Side-chain replacements in a nanobody designed against NrdI

The target was NrdI, the class Ib ribonucleoside-diphosphate reductase assembly flavoprotein, from Bacillota.

Target sequence: MIKRRDENMLVVFYSETGNVATFVEKTGLETFEVVTGDETIDQPFVVVTPTTGDGEAPYELTLFLDEHKDYIRGVAASGDLAWGDSYGAAARVIAEEYDVPVIHVFELEGTDEDVTTFVDAVKAL

Starting nanobody, numbered sequentially along the chain: DVQLVESGGGSVQAGGSLRLSCAASGKTGSIATMGWFRQAPGKEREGVAAGSTITGNTYYADSVKGRFTVSLDNAENTVYLQMNSLKPEDTALYYCAATRLQIPGELPPGEFDYWGQGTQVTVSS

A model of the two together, with the target as the first chain:
Amino acid sequence: MIKRRDENMLVVFYSETGNVATFVEKTGLETFEVVTGDETIDQPFVVVTPTTGDGEAPYELTLFLDEHKDYIRGVAASGDLAWGDSYGAAARVIAEEYDVPVIHVFELEGTDEDVTTFVDAVKAL
Amino acid sequence: DVQLVESGGGSVQAGGSLRLSCAASGKTGSIATMGWFRQAPGKEREGVAAGSTITGNTYYADSVKGRFTVSLDNAENTVYLQMNSLKPEDTALYYCAATRLQIPGELPPGEFDYWGQGTQVTVSS
Repeated sequence: MIKRRDENMLVVFYSETGNVATFVEKTGLETFEVVTGDETIDQPFVVVTPTTGDGEAPYELTLFLDEHKDYIRGVAASGDLAWGDSYGAAARVIAEEYDVPVIHVFELEGTDEDVTTFVDAVKAL
Repeated sequence: DVQLVESGGGSVQAGGSLRLSCAASGKTGSIATMGWFRQAPGKEREGVAAGSTITGNTYYADSVKGRFTVSLDNAENTVYLQMNSLKPEDTALYYCAATRLQIPGELPPGEFDYWGQGTQVTVSS
């Protein structure tokens, strides 16, 4: 599909340890932090999540996403490569639930290459 | 939830060409990478070529670079493999595969969620 000219794709995120917050700040894109899960927005977004415990997304983020499913365009996740199959698992769960692609998975706060890869994917959406 | 159907396999003499097709159906919105693997008798399944449904970036195994071209038609949820200058060593069962993850490089089979049944390619001397 040809990408729309609208450049206001929002980066919605949840951050537990600061890794995701650091990553999204480096993107230079407009961001929105989910804190309680009852926040509301009215525009398309990609979501960036940490991977918690057993490879799940944070509960607060799942509450938010359930109320905004028509706006979700893609998902990225921070993970830990030492976990193997659990690496980025929260993103895969979200992608399946909402029928959106996993656009990137990165370790911890991400590298400059991770940021570039993510931004390029967001702009291609 | 996602079904992949390959077609286009067959027999050809060395130096010939074949074009494989793979159509995806079901929850295709989450598919971020589509590609091709192959397995010859007695060998491990290996990645051949893949493309991102998001960015259009492609990857090729060294053994097929310059001979094979992968392309995607996102409107039809279809990936193609144009195989030129075929060699007897290309004889294998070719599988279409898809994943929800954008994979930036090598094609590890474990990262692919969905698989076709395979289509045979036979290249005779």

Every structure and every effect on binding described here was predicted by computation, and none was measured.

The first mutant, Gly29Ala in CDR1, was predicted to stabilize the complex and became the incumbent, the design on which further replacements were made. The glycine backbone had formed a hydrogen bond to target Asp99. Alanine only grazed that residue and target Pro101, but neighbouring binder Ser30 gained a further hydrogen bond to the aspartate. Being less flexible than glycine, alanine may have settled the loop in a shape that suited the serine.

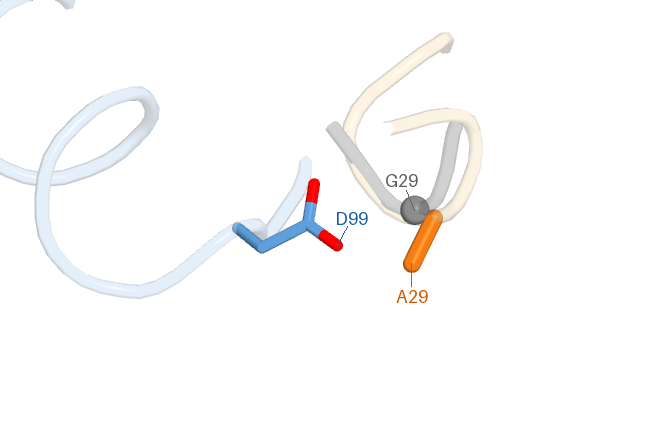
Gly29Ala beside target Asp99, with the old side chain in gray, the new one in orange and the target in blue. Here and below, any dashes link polar atoms that lie close in one sampled model; the text goes by what most predictions agree on, which may be fewer bonds.

Thr55Phe, in CDR2, was predicted to destabilize the complex severely. Threonine had lightly brushed Asp120, Ala121 and Ala124 on a target helix. The mutant could not be placed reliably on the target, so a lack of room for the ring was only a plausible explanation.

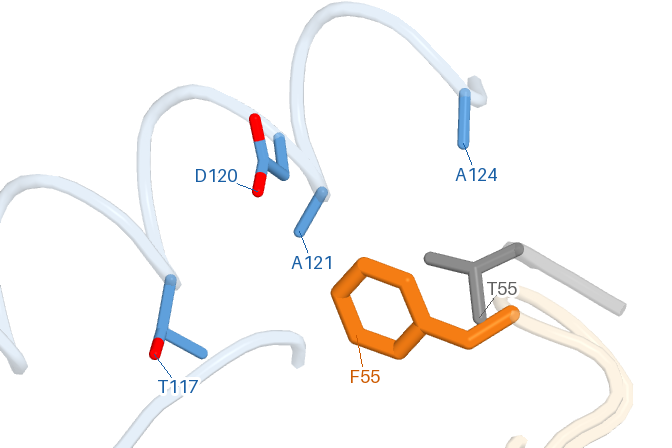
Thr55Phe with target Thr117, Asp120, Ala121 and Ala124.

A large destabilization was also predicted for Ile54Leu. Isoleucine had rested against a hydrophobic patch formed by target Pro101, Ile103, Ala121 and Leu125, and with leucine no dependable binding geometry emerged. Since the two side chains differ chiefly in where they branch, the patch seemed to select for shape as well as hydrophobicity.

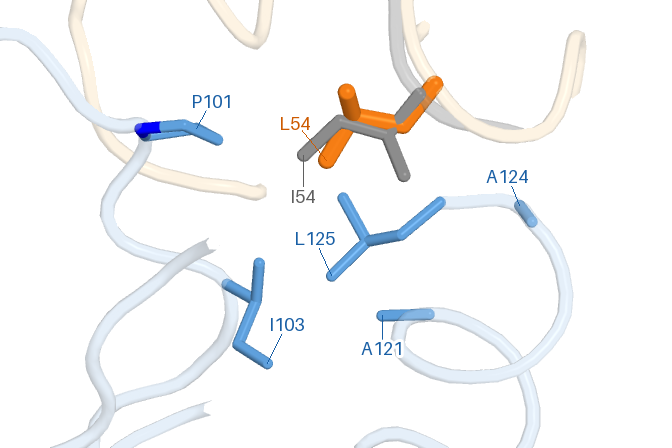
Ile54Leu with target Pro101, Ile103, Ala121, Ala124 and Leu125.

Ser30Thr destabilized the modelled complex. Serine had hydrogen-bonded to target Asp99 through both backbone and side chain, while lying against that residue and target Val100. The mutant's placement was uncertain, but the added methyl group may have crowded a close fit.

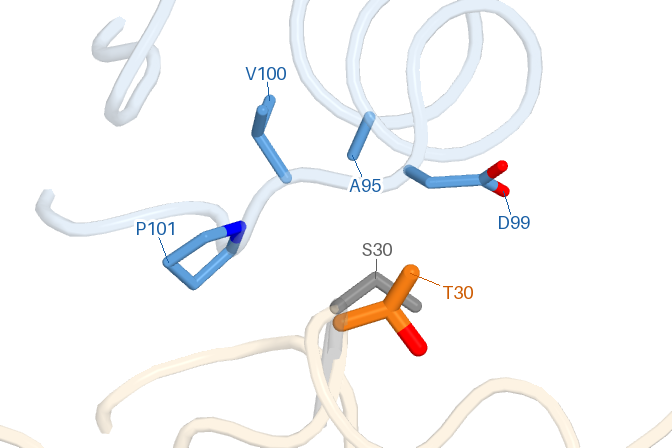
Ser30Thr with target Ala95, Asp99, Val100 and Pro101.

The double mutant Thr55Phe+Gln102Leu was predicted to be far less stable in complex than the incumbent. Gln102, in CDR3, had paired its backbone with that of target Val102, and had both touched target Ile103 and hydrogen-bonded to its backbone. No trustworthy arrangement was found for the mutant. Because Thr55Phe alone had already been very costly, the effect of the leucine could not be judged.

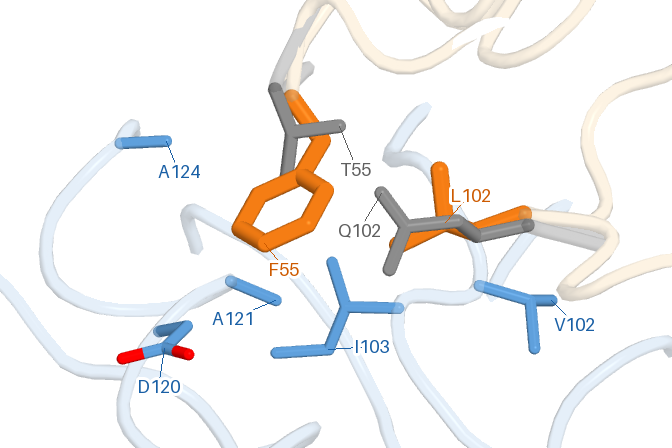
Thr55Phe+Gln102Leu with target Val102, Ile103, Asp120, Ala121 and Ala124.

Ser30Phe was predicted to destabilize the complex greatly. It exchanged the small side chain lying against target Asp99 and Val100 for a bulky ring, and left the binding mode unresolved. Taken with the milder loss for threonine, this suggested that space at the position was limited.

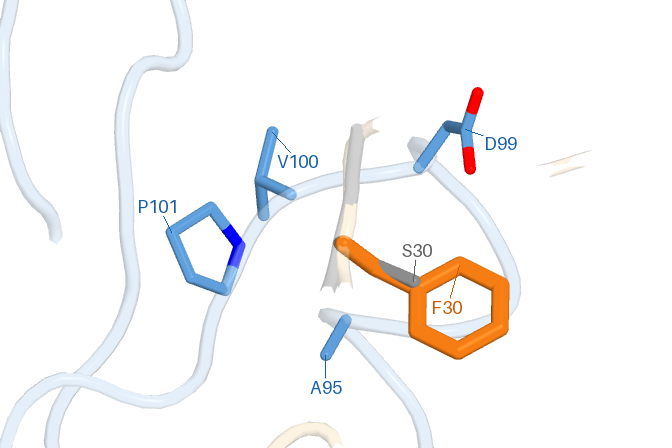
Ser30Phe with target Ala95, Asp99, Val100 and Pro101.

For Gln102Asp the prediction was a less stable complex. Aspartate preserved the backbone pairing with target Val102 and the contact with Ile103, but lost the hydrogen bond to the Ile103 backbone. That loss was the likely cause, as aspartate is shorter than glutamine and its carboxylate cannot donate a hydrogen bond.

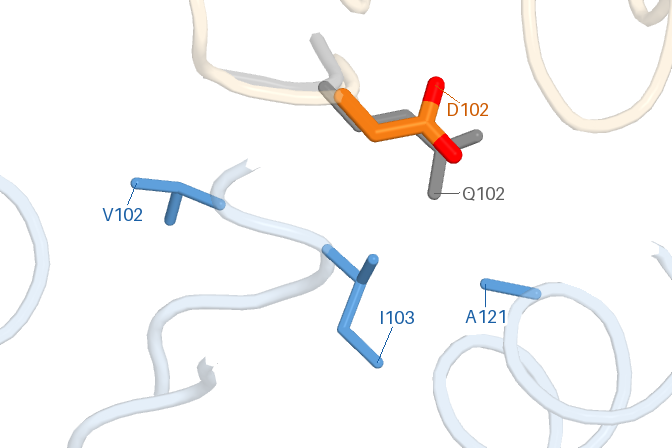
Gln102Asp with target Val102, Ile103 and Ala121.

Thr99Asp+Leu101Met, both in CDR3, was predicted to stabilize the complex, and the pair joined Gly29Ala in the incumbent. Binder Thr99 had made no lasting contact, whereas the new aspartate formed a salt bridge with target Arg92. Leucine had lain against target Val102, and the longer, more flexible methionine reached Arg92 and Val105 as well. Binder Asp113 also recovered a salt bridge to Arg92 seen in the starting design. Charge pairing and broader packing could each have helped, but neither replacement was tried alone.

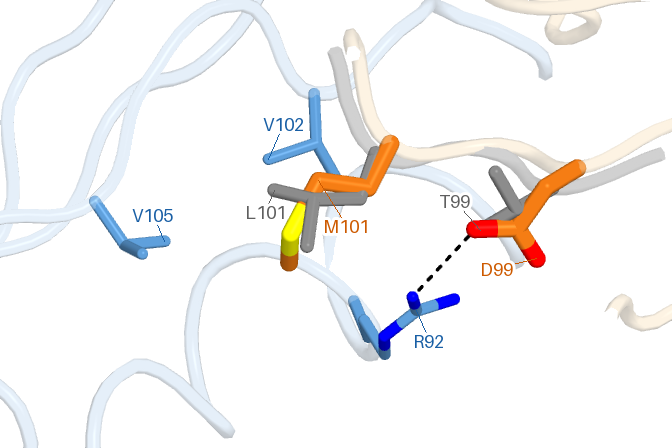
Thr99Asp+Leu101Met with target Arg92, Val102 and Val105.

Against this new incumbent, Met101Trp was predicted to be destabilizing. Tryptophan met the same target residues as methionine, namely Arg92, Val102 and Val105, so the contacts did not explain the loss. The large, rigid indole may have fitted that surface less comfortably.

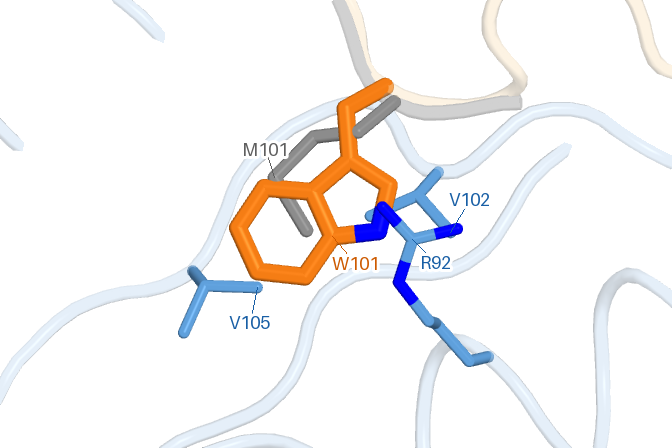
Met101Trp with target Arg92, Val102 and Val105.

Arg100Glu left the predicted stability about the same. The binder's arginine had stood near the like charge of target Arg92. Glutamate turned that encounter into a salt bridge but met a like charge of its own in target Glu96, while the backbone bond to target Val102 persisted. Elsewhere, binder Lys27 gained a hydrogen bond to the Glu96 backbone and binder Ser30 lost one to target Asp99. The gains and losses apparently cancelled.

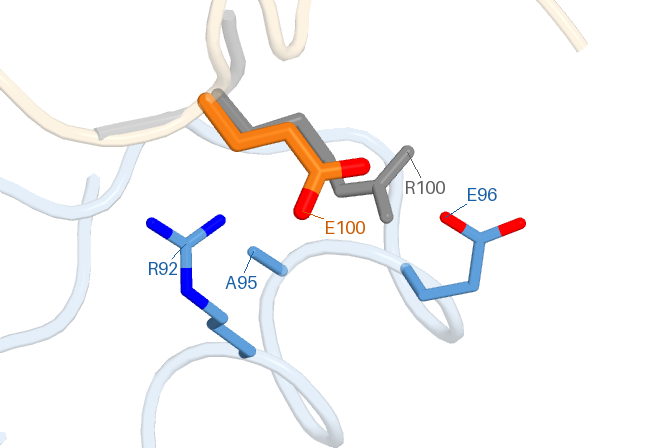
Arg100Glu with target Arg92, Ala95 and Glu96.

Ser30Ala was predicted neither to stabilize nor to destabilize the complex appreciably, and serine was retained. Alanine gave up the hydrogen bonds to target Asp99 yet still nestled against it and target Val100. Set beside the threonine and phenylalanine results, this implied that small size mattered more here than hydrogen bonding.

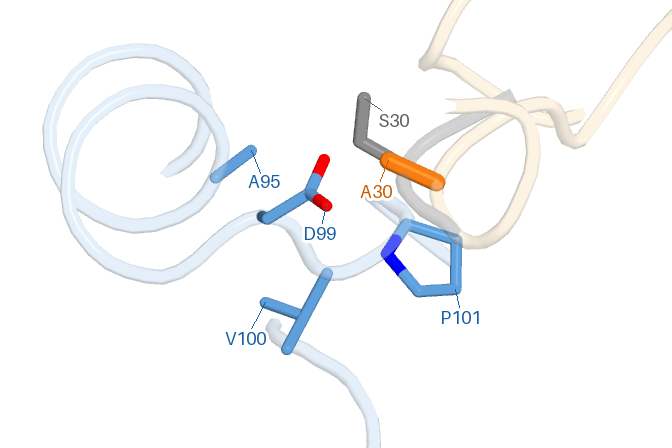
Ser30Ala with target Ala95, Asp99, Val100 and Pro101.

Met101Tyr made little difference to the computed stability and was not adopted. Tyrosine covered target Arg92, Val102 and Val105 as methionine had, although binder Asp99 lost its salt bridge to Arg92. The site could evidently accommodate an aromatic ring smaller than that of tryptophan.

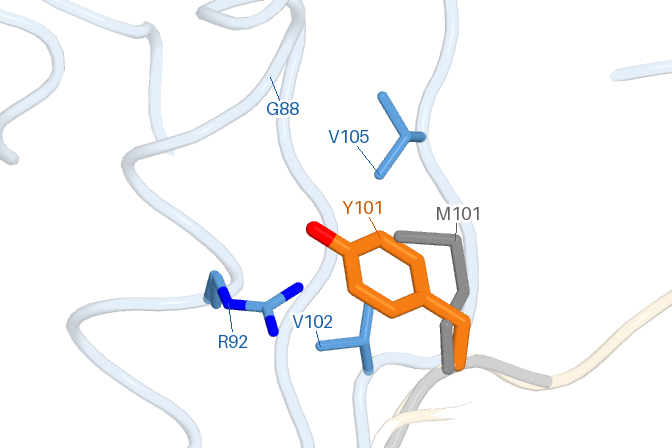
Met101Tyr with target Gly88, Arg92, Val102 and Val105.

Thr53Ser+Ile54Leu was predicted to destabilize the complex strongly. Neither threonine nor serine at binder position 53 engaged the target consistently. Leucine at 54 kept the contact with target Pro101 but lost those with Ile103, Ala121 and Leu125. This retreat from the hydrophobic patch probably accounted for the result, given how poorly Ile54Leu had fared alone.

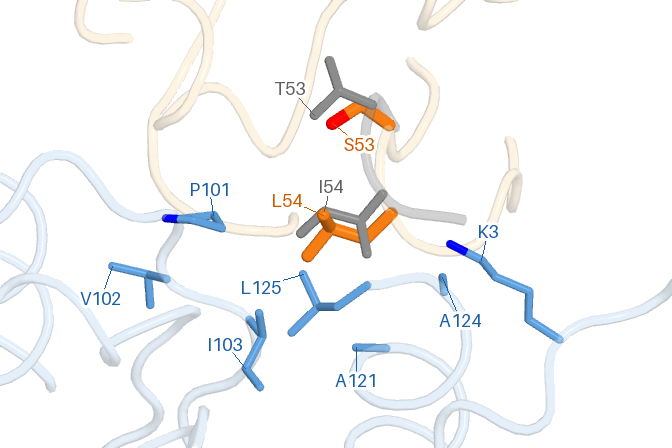
Thr53Ser+Ile54Leu with target Lys3, Pro101, Val102, Ile103, Ala121, Ala124 and Leu125.

With Gln102Arg+Asp113Tyr, predicted stability fell sharply. Arginine maintained the hydrogen bonds to the backbones of target Val102 and Ile103 but no longer packed against Ile103. Tyrosine forfeited the salt bridge from binder Asp113 to target Arg92 and found no regular partner. This mutant could not show how the cost was divided.

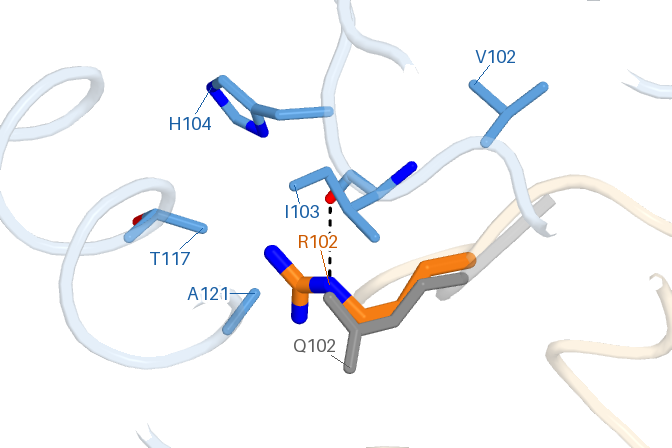
Gln102Arg with target Val102, Ile103, His104, Thr117 and Ala121.

Asp113Ile was predicted to leave the complex about as stable as before, and the incumbent stood. The salt bridge to target Arg92 gave way to a glancing contact and appeared dispensable, perhaps because binder Asp99 also paired with that arginine. By inference, the preceding loss owed more to arginine at 102, or to tyrosine itself, than to the missing charge at 113.

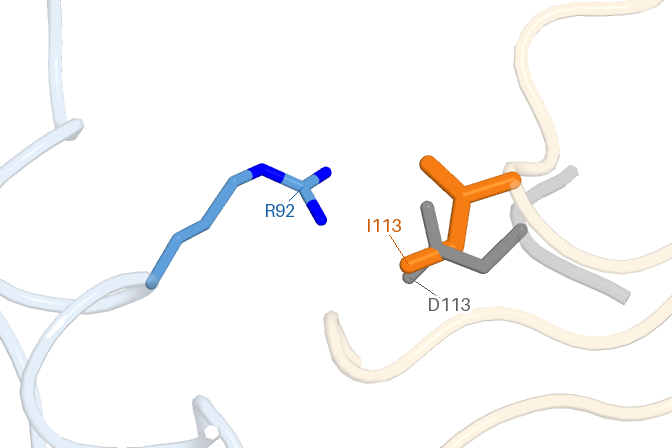
Asp113Ile with target Arg92.

Arg100Lys was predicted to stabilize the complex and was carried into the incumbent. Like arginine, lysine bonded through its backbone to target Val102 and remained near the positive Arg92. It also lay against target Ala95 and formed a salt bridge with Glu96, while binder Lys27 regained its hydrogen bond to the Glu96 backbone. That bond had also appeared with Arg100Glu, to no net benefit, so the slimmer lysine's own contacts were the likelier source of the gain.

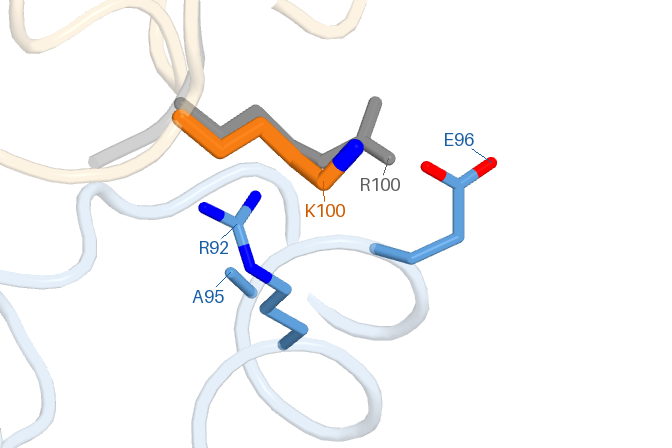
Arg100Lys with target Arg92, Ala95 and Glu96.

The best design overall was Gly29Ala+Thr99Asp+Arg100Lys+Leu101Met. Its complex was predicted to be far more stable than that of the starting nanobody, and its interface was modelled with moderate confidence.

Final sequence: DVQLVESGGGSVQAGGSLRLSCAASGKTASIATMGWFRQAPGKEREGVAAGSTITGNTYYADSVKGRFTVSLDNAENTVYLQMNSLKPEDTALYYCAADKMQIPGELPPGEFDYWGQGTQVTVSS

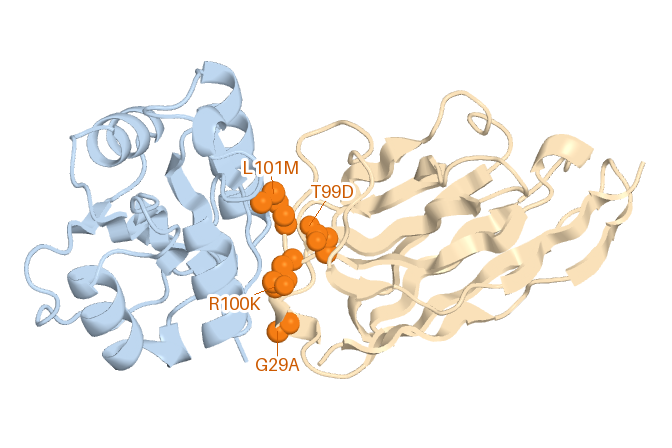
The whole final complex, with the target in pale blue, the binder in pale orange and the side chains that differ from the start as orange spheres.

The predictions favored a binder that engaged NrdI with all three loops. In CDR1, they preferred alanine to glycine at 29 and a small residue, serine or alanine, at 30 against target Asp99 and Val100, with binder Lys27 reaching target Glu96. In CDR2, they favored isoleucine at 54 on the hydrophobic patch around target Pro101, Ala121 and Leu125, and threonine over phenylalanine at 55.

In CDR3, the favored design anchored the backbones of residues 100 and 102 to target Val102, with lysine at 100 pairing with target Glu96 and glutamine at 102 meeting target Ile103. Aspartate at 99 and methionine at 101 were favored as a pair around target Arg92, while tyrosine at 101 and isoleucine at 113 were tolerated. The predictions argued against branching or bulk at 30, leucine at 54, phenylalanine at 55, tryptophan at 101, aspartate at 102, and the combination of arginine at 102 with tyrosine at 113.